Mutations in an antibody Fv designed against Alicyclobacillus Cas2

The target is the CRISPR-associated protein Cas2 from Alicyclobacillus.

Target sequence: MKRFLISAEFHTSSTTRKKVSRLLSSLGEVYQPQESLWIVYSDCTKDEIGKRVLSVMNSQDHVIVTNIGGVYYSGCDKDFNKYLTQHVNQH

Starting Fv, numbered sequentially along each chain: VH: EVQLVESGGGLVQPGGSLRLSCAASGFTFSDYYMHWVRQAPGKGLEWVASIDTELRLTSYADSVKGRFTISADTSKNTAYLQMNSLRAEDTAVYYCARSKINKYFPSARYFDYWGQGTLVTVSS VL: DIQMTQSPSSLSASVGDRVTITCRASQSSFLNLAWYQQKPGKAPKLLIYSADDLESGVPSRFSGSRSGTDFTLTISSLQPEDFATYYCQQNYIQRTTFGQGTKVEIK

Structure prediction before any mutation:
Amino acid sequence: MKRFLISAEFHTSSTTRKKVSRLLSSLGEVYQPQESLWIVYSDCTKDEIGKRVLSVMNSQDHVIVTNIGGVYYSGCDKDFNKYLTQHVNQH
Amino acid sequence: EVQLVESGGGLVQPGGSLRLSCAASGFTFSDYYMHWVRQAPGKGLEWVASIDTELRLTSYADSVKGRFTISADTSKNTAYLQMNSLRAEDTAVYYCARSKINKYFPSARYFDYWGQGTLVTVSS
Amino acid sequence: DIQMTQSPSSLSASVGDRVTITCRASQSSFLNLAWYQQKPGKAPKLLIYSADDLESGVPSRFSGSRSGTDFTLTISSLQPEDFATYYCQQNYIQRTTFGQGTKVEIK
Repeated sequence: MKRFLISAEFHTSSTTRKKVSRLLSSLGEVYQPQESLWIVYSDCTKDEIGKRVLSVMNSQDHVIVTNIGGVYYSGCDKDFNKYLTQHVNQH
Repeated sequence: EVQLVESGGGLVQPGGSLRLSCAASGFTFSDYYMHWVRQAPGKGLEWVASIDTELRLTSYADSVKGRFTISADTSKNTAYLQMNSLRAEDTAVYYCARSKINKYFPSARYFDYWGQGTLVTVSS
Repeated sequence: DIQMTQSPSSLSASVGDRVTITCRASQSSFLNLAWYQQKPGKAPKLLIYSADDLESGVPSRFSGSRSGTDFTLTISSLQPEDFATYYCQQNYIQRTTFGQGTKVEIK
């Protein structure tokens, strides 16, 4: 199980953003701490995730997918911190 | 007051069909996933199907795939389960349940409200 | 699919006892879990979500915890109204799985 960060830029409505969220939920466990940013735990490869996300995006939309090791965060509520720690050994 | 009211259960012969309805009230229907969960007499809970009421994306348990169809009518705040090619092992109480679409945790499925169920009996 | 192994399948206990029910997930990657209570002839009721968050209106004697892929529901002091069957539940890749249930009988 690998941890990915997905960041996107949309030129269209929130419908495309919602489609991305729902697609990612079919690939793994998904956290969406920001409106166009997702953290996904998945057995997929980085390229598989990228291709799948692009399949529901418009041609002008952009996506970045990267593996991540650790996450520094602030301004998030306790529920987000709880979900992050559920997928990592203690930090 | 949140309410989920199932209807359409009854006695049916093997190979028959039934359509269940789940009328929802007291909440914004499009903010929720809707689910069907069944329980055979004296047995545990078995998830059957789910629908994203906004995007109409569906998922099914393997035991019902190809035979059952979940749908929703947002204008009537109602979810449906069309059950075809019914078998004796489909005999159960069928519950509808909701789970809030969580914008921070899109994978979350916590069934925070359940209807009281409708009995489906498949017997000769 | 994630398999949920729930134990024990049944137990008997006295009022005031501490009761512990365990649910083990077959994979370590998804650790969000809910607990439900079901009384005979009634629909299930959500008790715990997110492994350890108490649903509104649920008595504080109920608690949830997690250690790795092992999830625990604890009733700190069993009451007569806690006679019920308890189910764990998890969702993975749009598929929901319930444990097989634990029947709690009051002596």

All structures and binding outcomes described here are computational predictions, and none has been measured.

VL D52Q, in CDR-L2, is predicted to be neutral. The aspartate forms a salt bridge with target K82, which glutamine only grazes. The bridge appears dispensable, perhaps because VL D53 pairs with the same lysine. The starting design remains the parent sequence.

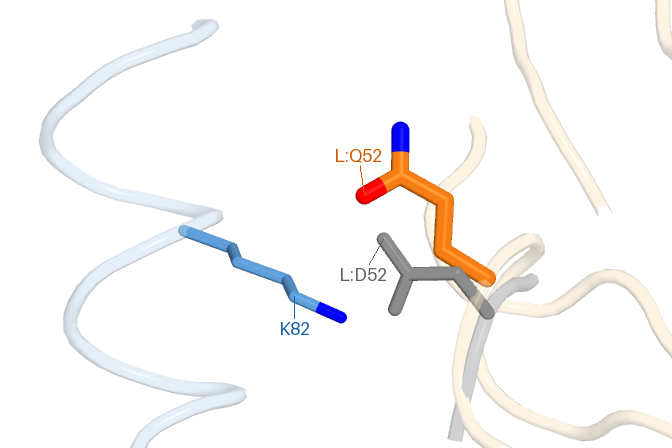
VL D52Q near target K82, with the old side chain in gray, the new one in orange and target residues in blue. Only one of the repeated predictions is pictured each time, with dashes for its possible hydrogen bonds; some don't hold up in repeat predictions, and the text doesn't count them.

VH E54L, in CDR-H2, is predicted to be beneficial. Glutamate packs against target K18 and pairs with its charge, whereas leucine lies across target K18, K19 and R22. Covering the aliphatic stems of these helix residues seems to outweigh the lost salt bridge. This variant becomes the parent sequence.

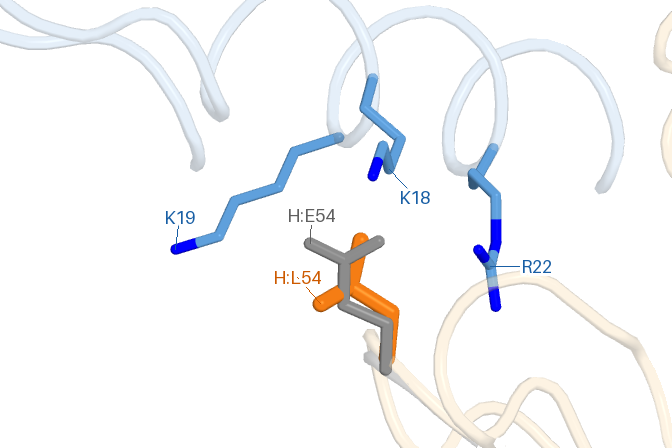
VH E54L with target K18, K19 and R22, the old binder laid onto the new pose.

VH D52Q is computed to be strongly unfavorable. Glutamine still rests against target R22 but cannot keep the aspartate's salt bridge, and the VH S30 backbone also loses its hydrogen bond to that arginine. The negative charge probably anchors R22 among the heavy-chain loops.

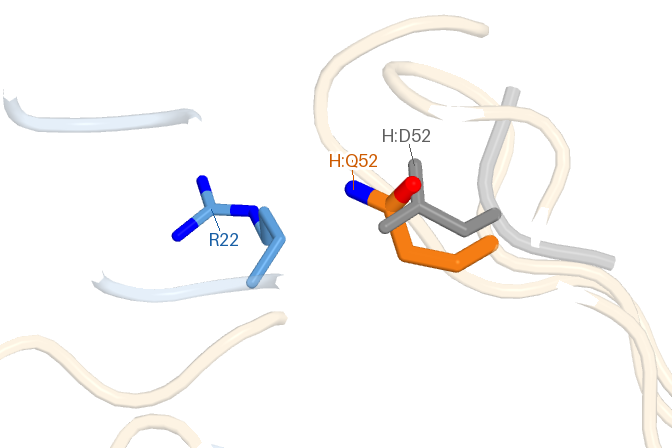
VH D52Q beside target R22.

Combining VH Y104L/S107R with VL D53G is predicted to be strongly deleterious. No reliable pose emerges, so the new contacts are unknown. In the parent sequence, VH Y104 and S107 hydrogen-bond to the backbone of target Q32 and V30, respectively, and VL D53 pairs with target K78 and K82. Any of these mutations could be responsible.

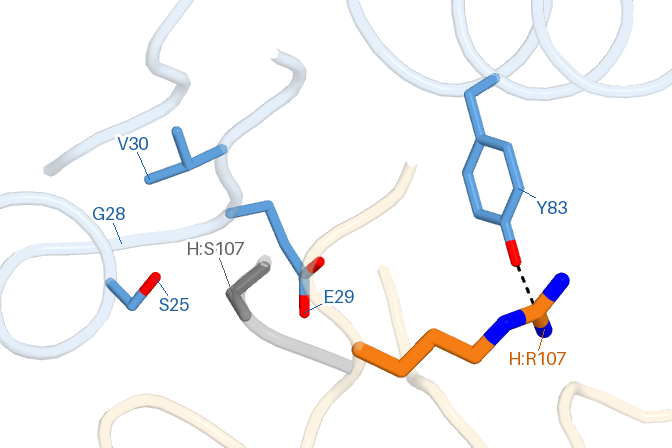
VH S107R with target S25, G28, E29, V30 and Y83.

VH S30T/Y32R/F105N is computed to be favorable and becomes the parent sequence. In CDR-H3, N105 keeps the phenylalanine's packing on target Y31 and Y83, leaves target D79 and adds a hydrogen bond to target E29. Neighboring VH Y104 gains contact with target F80 and Y83. In CDR-H1, T30 retains the backbone hydrogen bond to target R22, while position 32 stays peripheral. A polar amide plausibly suits the site near target E29, but the benefit cannot be assigned to one mutation.

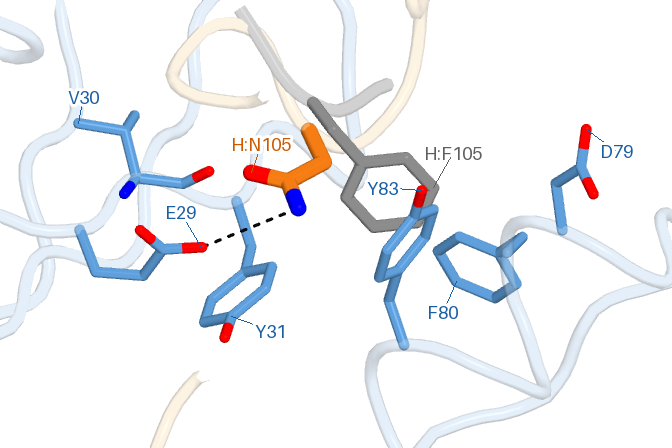
VH F105N among target E29, Y31, D79 and Y83.

VH Y104T/P106Q with VL Q94H is predicted to be deleterious. Threonine keeps only target D79 from the tyrosine's broad packing surface and loses the backbone hydrogen bond to target Q32. VH Q106 gains hydrogen bonds to target V30 and Q32, and VL H94 gains one to target S26. These may not compensate for losing the aromatic ring and the proline's rigidity.

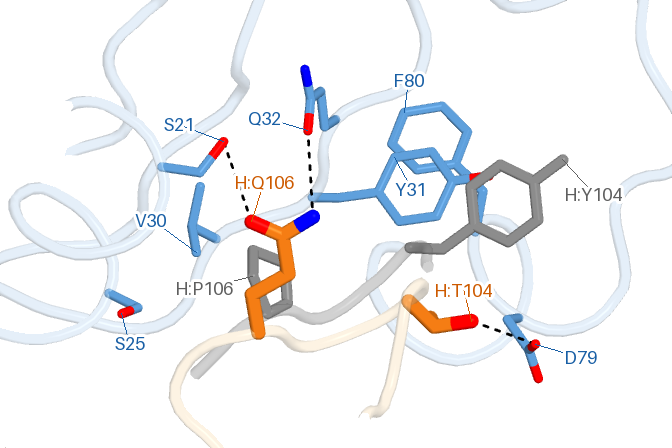
VH Y104T/P106Q near target V30, Y31, Q32, D79 and F80.

For VL I93M, in CDR-L3, the predicted effect is neutral. Methionine keeps the isoleucine's contact with target G28, reaches target M1 and forms a backbone hydrogen bond to target E29. The added contacts bring no clear computed gain, and isoleucine is retained.

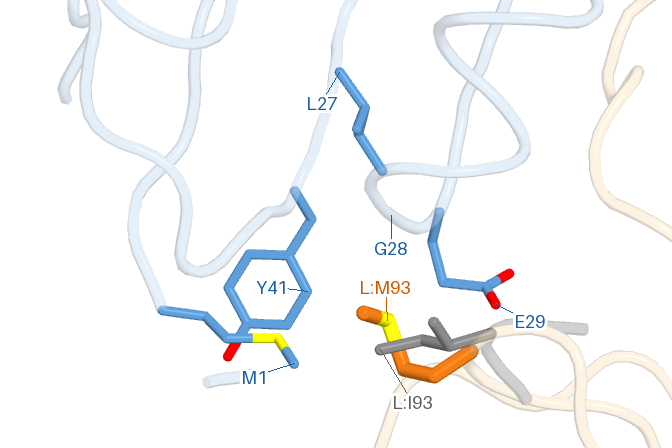
VL I93M with target M1, G28 and E29.

VH L55R is computed to be strongly unfavorable. Arginine packs on target K19, R22 and L23 just as leucine does, so the local contacts alone do not explain the result. Repulsion from the basic helix is a likely contributor, although VH Y104 also loses target D77 and VL S50 loses its hydrogen bond to target K82.

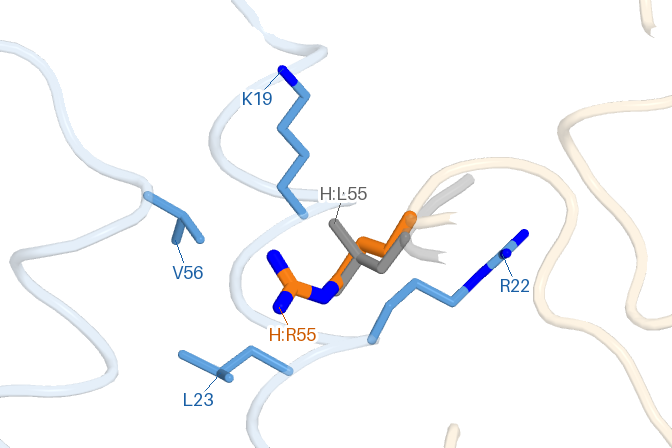
VH L55R against target K19, R22 and L23.

VH D52R/Y110F together with VL F30H is predicted to be strongly deleterious. The complex cannot be modelled with confidence. The mutations replace the acidic partner of target R22 with a like charge, alter the VL ring that packs on target E29 and Y41, and change VH Y110, which has no stable target contact. Given the VH D52Q result, the charge reversal is a likely cause, though it is not isolated.

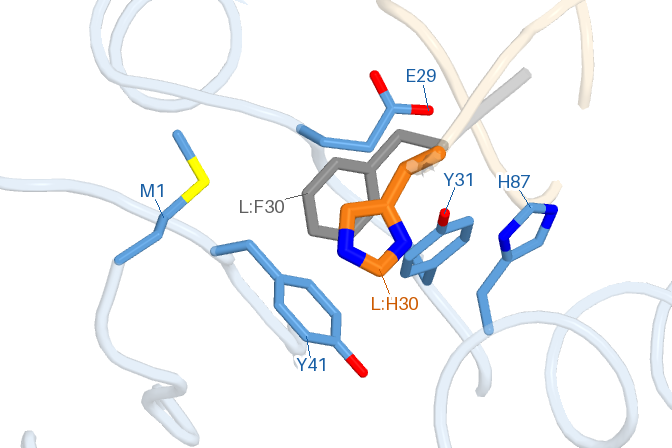
VL F30H near target E29 and Y41, the variant laid onto the earlier design's pose.

The variant VH T30D/L54E/N105F is computed to be unfavorable. VH D30 loses the backbone hydrogen bond to target R22, and F105 keeps its packing on target Y31 and Y83 but cannot hydrogen-bond to target E29. VH E54 forms salt bridges with target K19 and R22 while VH D31 loses its bridge to target K18, suggesting that added acids rearrange contacts rather than simply adding to them.

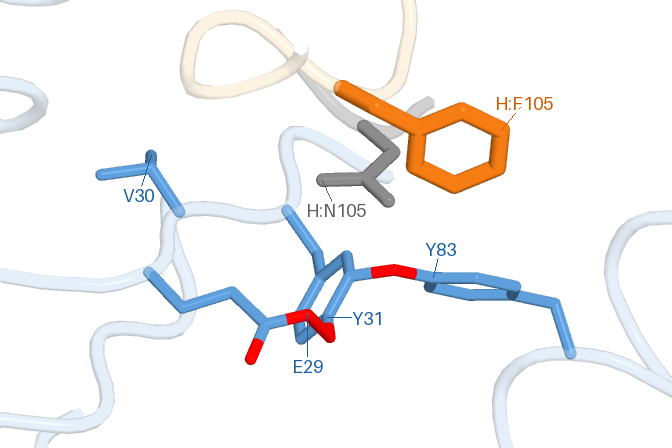
VH N105F with target E29, V30, Y31 and Y83.

VH T53D with VL Y92S/Q94R is predicted to be strongly deleterious. VH D53 and VL S92 lose marginal contacts with target R22 and M1, respectively. VL R94 keeps target S26 but leaves S25, and VH S107 loses its hydrogen bond to target E29. These modest changes do not readily explain so large an effect.

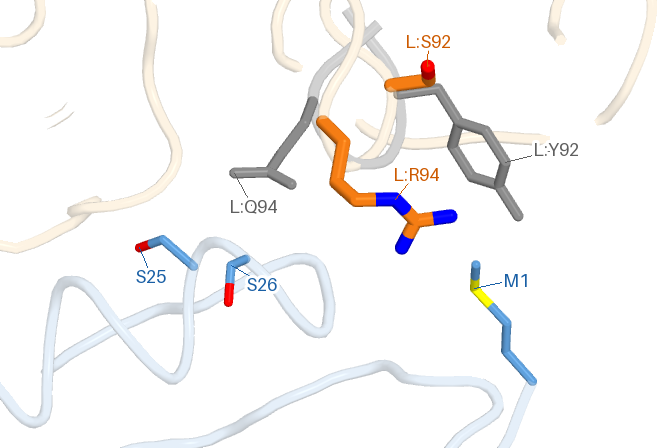
VL Y92S/Q94R near target M1, S25 and S26.

A strongly unfavorable outcome is computed for VH N105Y/S107R with VL Q94T. VH Y105 preserves the asparagine's contacts, and R107 forms a salt bridge with target E29. However, the serine's packing and backbone hydrogen bond at target V30 disappear, and VL T94 no longer holds target S25 or S26. Arginine may be too bulky for this close approach to the target strand, though the other mutations could contribute.

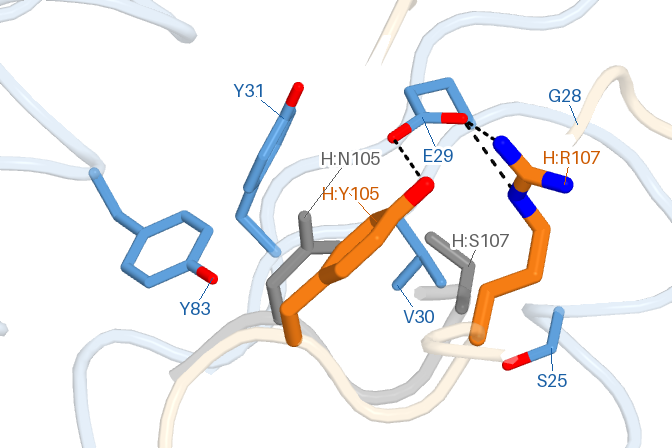
VH N105Y/S107R with target S25, E29, V30, Y31 and Y83.

VH L54E/L55D/N105F is predicted to be strongly deleterious. VH E54 pairs with target K18 and R22, but D55 gives up the leucine's packing on target K19 and L23 and hardly reaches R22. VH F105 lacks the hydrogen bond to target E29, and CDR-H1 loses contacts with target R22. Charge complementarity appears a poor substitute for nonpolar coverage of this helix.

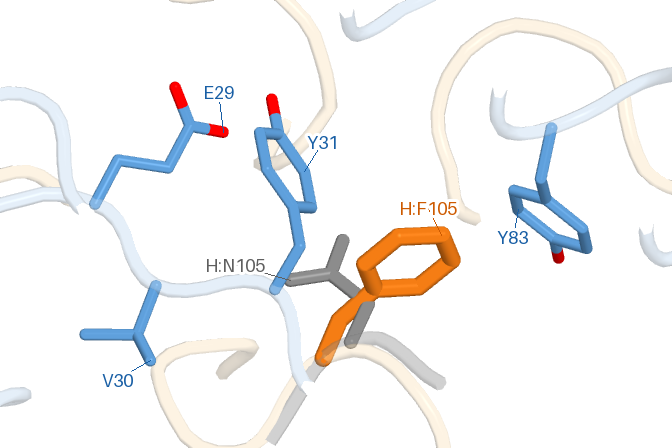
VH N105F beside target E29, Y31 and Y83.

VH L55D/R109Y combined with VL D53K is computed to be strongly unfavorable. Its pose is too uncertain to interpret. VH R109 only brushes target S25 in the parent sequence, so likelier causes are removing the leucine from the helix and turning a salt-bridge partner of target K82 into a like charge.

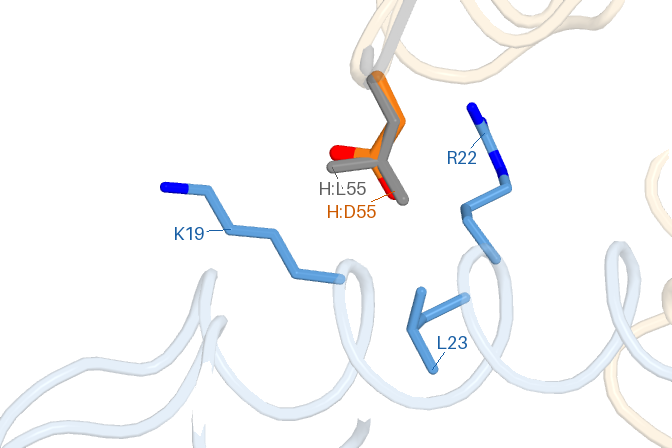
VH L55D near target K19, R22 and L23, the variant laid onto the earlier design's pose.

For VH D31Y/Y33Q/Y104F, the prediction is deleterious. VH Y31 packs on target K18 but forfeits the salt bridge, and VH Q33 loses most of the tyrosine's contact with target R22. VH F104 keeps target Q32, F80 and Y83 but leaves D77 and D79, which the tyrosine hydroxyl may help it reach. The individual costs are unresolved.

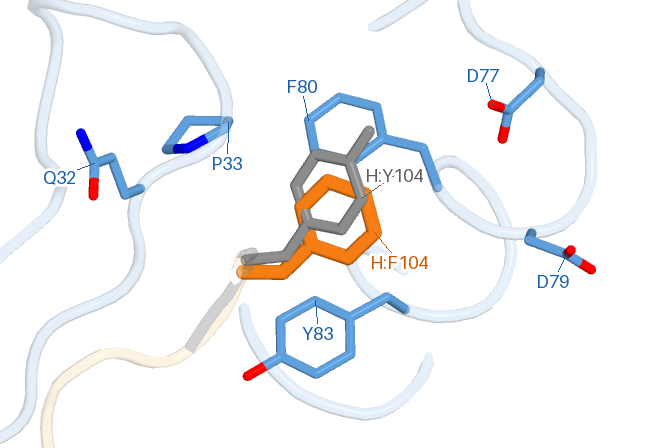
VH Y104F among target Q32, D77, D79, F80 and Y83.

VH L54E alone is predicted to be strongly deleterious. Glutamate forms salt bridges with target K19 and R22 but loses the leucine's packing on K18 and R22, and VH S107 loses its hydrogen bond to target E29. This agrees with the earlier E54L result and supports a preference for nonpolar packing. The milder penalty for VH T30D/L54E/N105F suggests that the surrounding residues also matter.

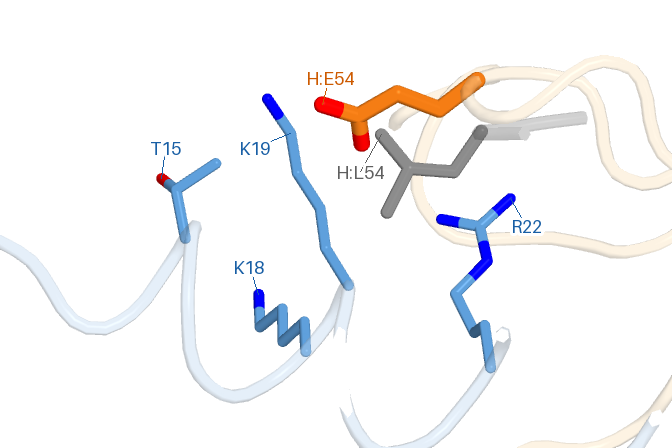
VH L54E with target K18, K19 and R22.

VH R32Q is computed to be unfavorable. Both side chains make only glancing contact with target R22, but VH T30 loses its backbone hydrogen bond to that residue. The arginine may act indirectly by shaping CDR-H1.

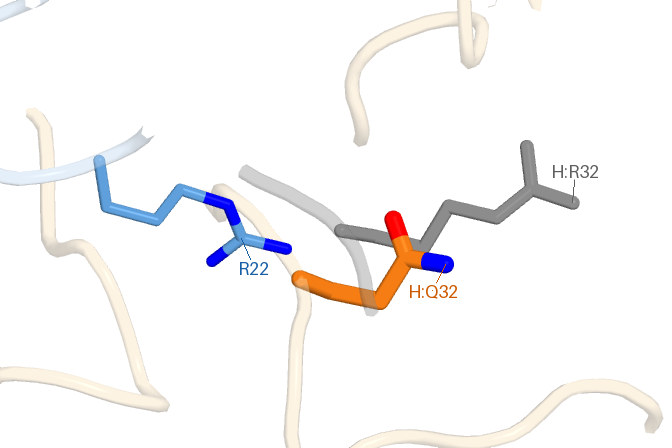
VH R32Q near target R22.

The best design carries VH S30T/Y32R/E54L/F105N with VL unchanged. It is predicted to be far more favorable than the starting design, with moderate confidence in the modelled interface.

Final sequence: VH: EVQLVESGGGLVQPGGSLRLSCAASGFTFTDRYMHWVRQAPGKGLEWVASIDTLLRLTSYADSVKGRFTISADTSKNTAYLQMNSLRAEDTAVYYCARSKINKYNPSARYFDYWGQGTLVTVSS VL: DIQMTQSPSSLSASVGDRVTITCRASQSSFLNLAWYQQKPGKAPKLLIYSADDLESGVPSRFSGSRSGTDFTLTISSLQPEDFATYYCQQNYIQRTTFGQGTKVEIK

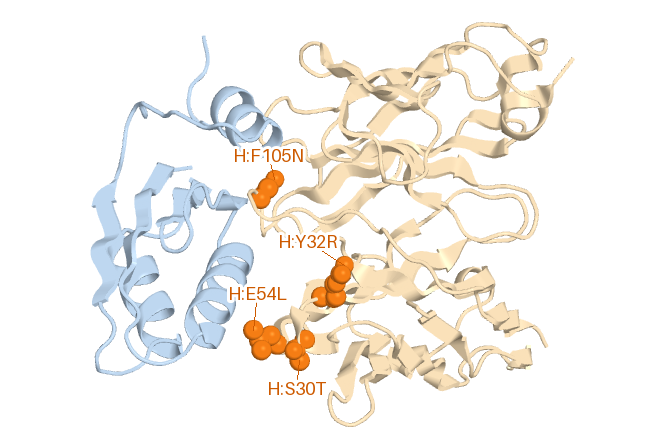
The final complex, with the target in pale blue, the binder in pale orange and side chains that differ from the start as orange spheres.

On the target helix spanning K18 to L23, the predictions favor an aspartate at VH 52 to pair with target R22, and leucines at VH 54 and 55 to cover the nonpolar parts of the helix side chains. Single mutations support these preferences and favor arginine over glutamine at VH 32. Despite the helix's positive charge, glutamate at VH 54 is disfavored, as are arginine at VH 55 and loss of the VH 52 charge.

Along the target strand from E29 to Y31 and the nearby D77 to Y83 surface, the predictions favor a CDR-H3 with aromatic Y104, polar N105, compact P106 and small, hydrogen-bonding S107, although this evidence comes from combined mutations. Variants that drop the VH 104 ring, put arginine at VH 107 or remove the VL D53 acid facing target K82 are all computed to be unfavorable. VL 52 tolerates glutamine and VL 93 methionine. Overall, the predictions favor preserving close packing and backbone hydrogen bonds over trading them for additional salt bridges.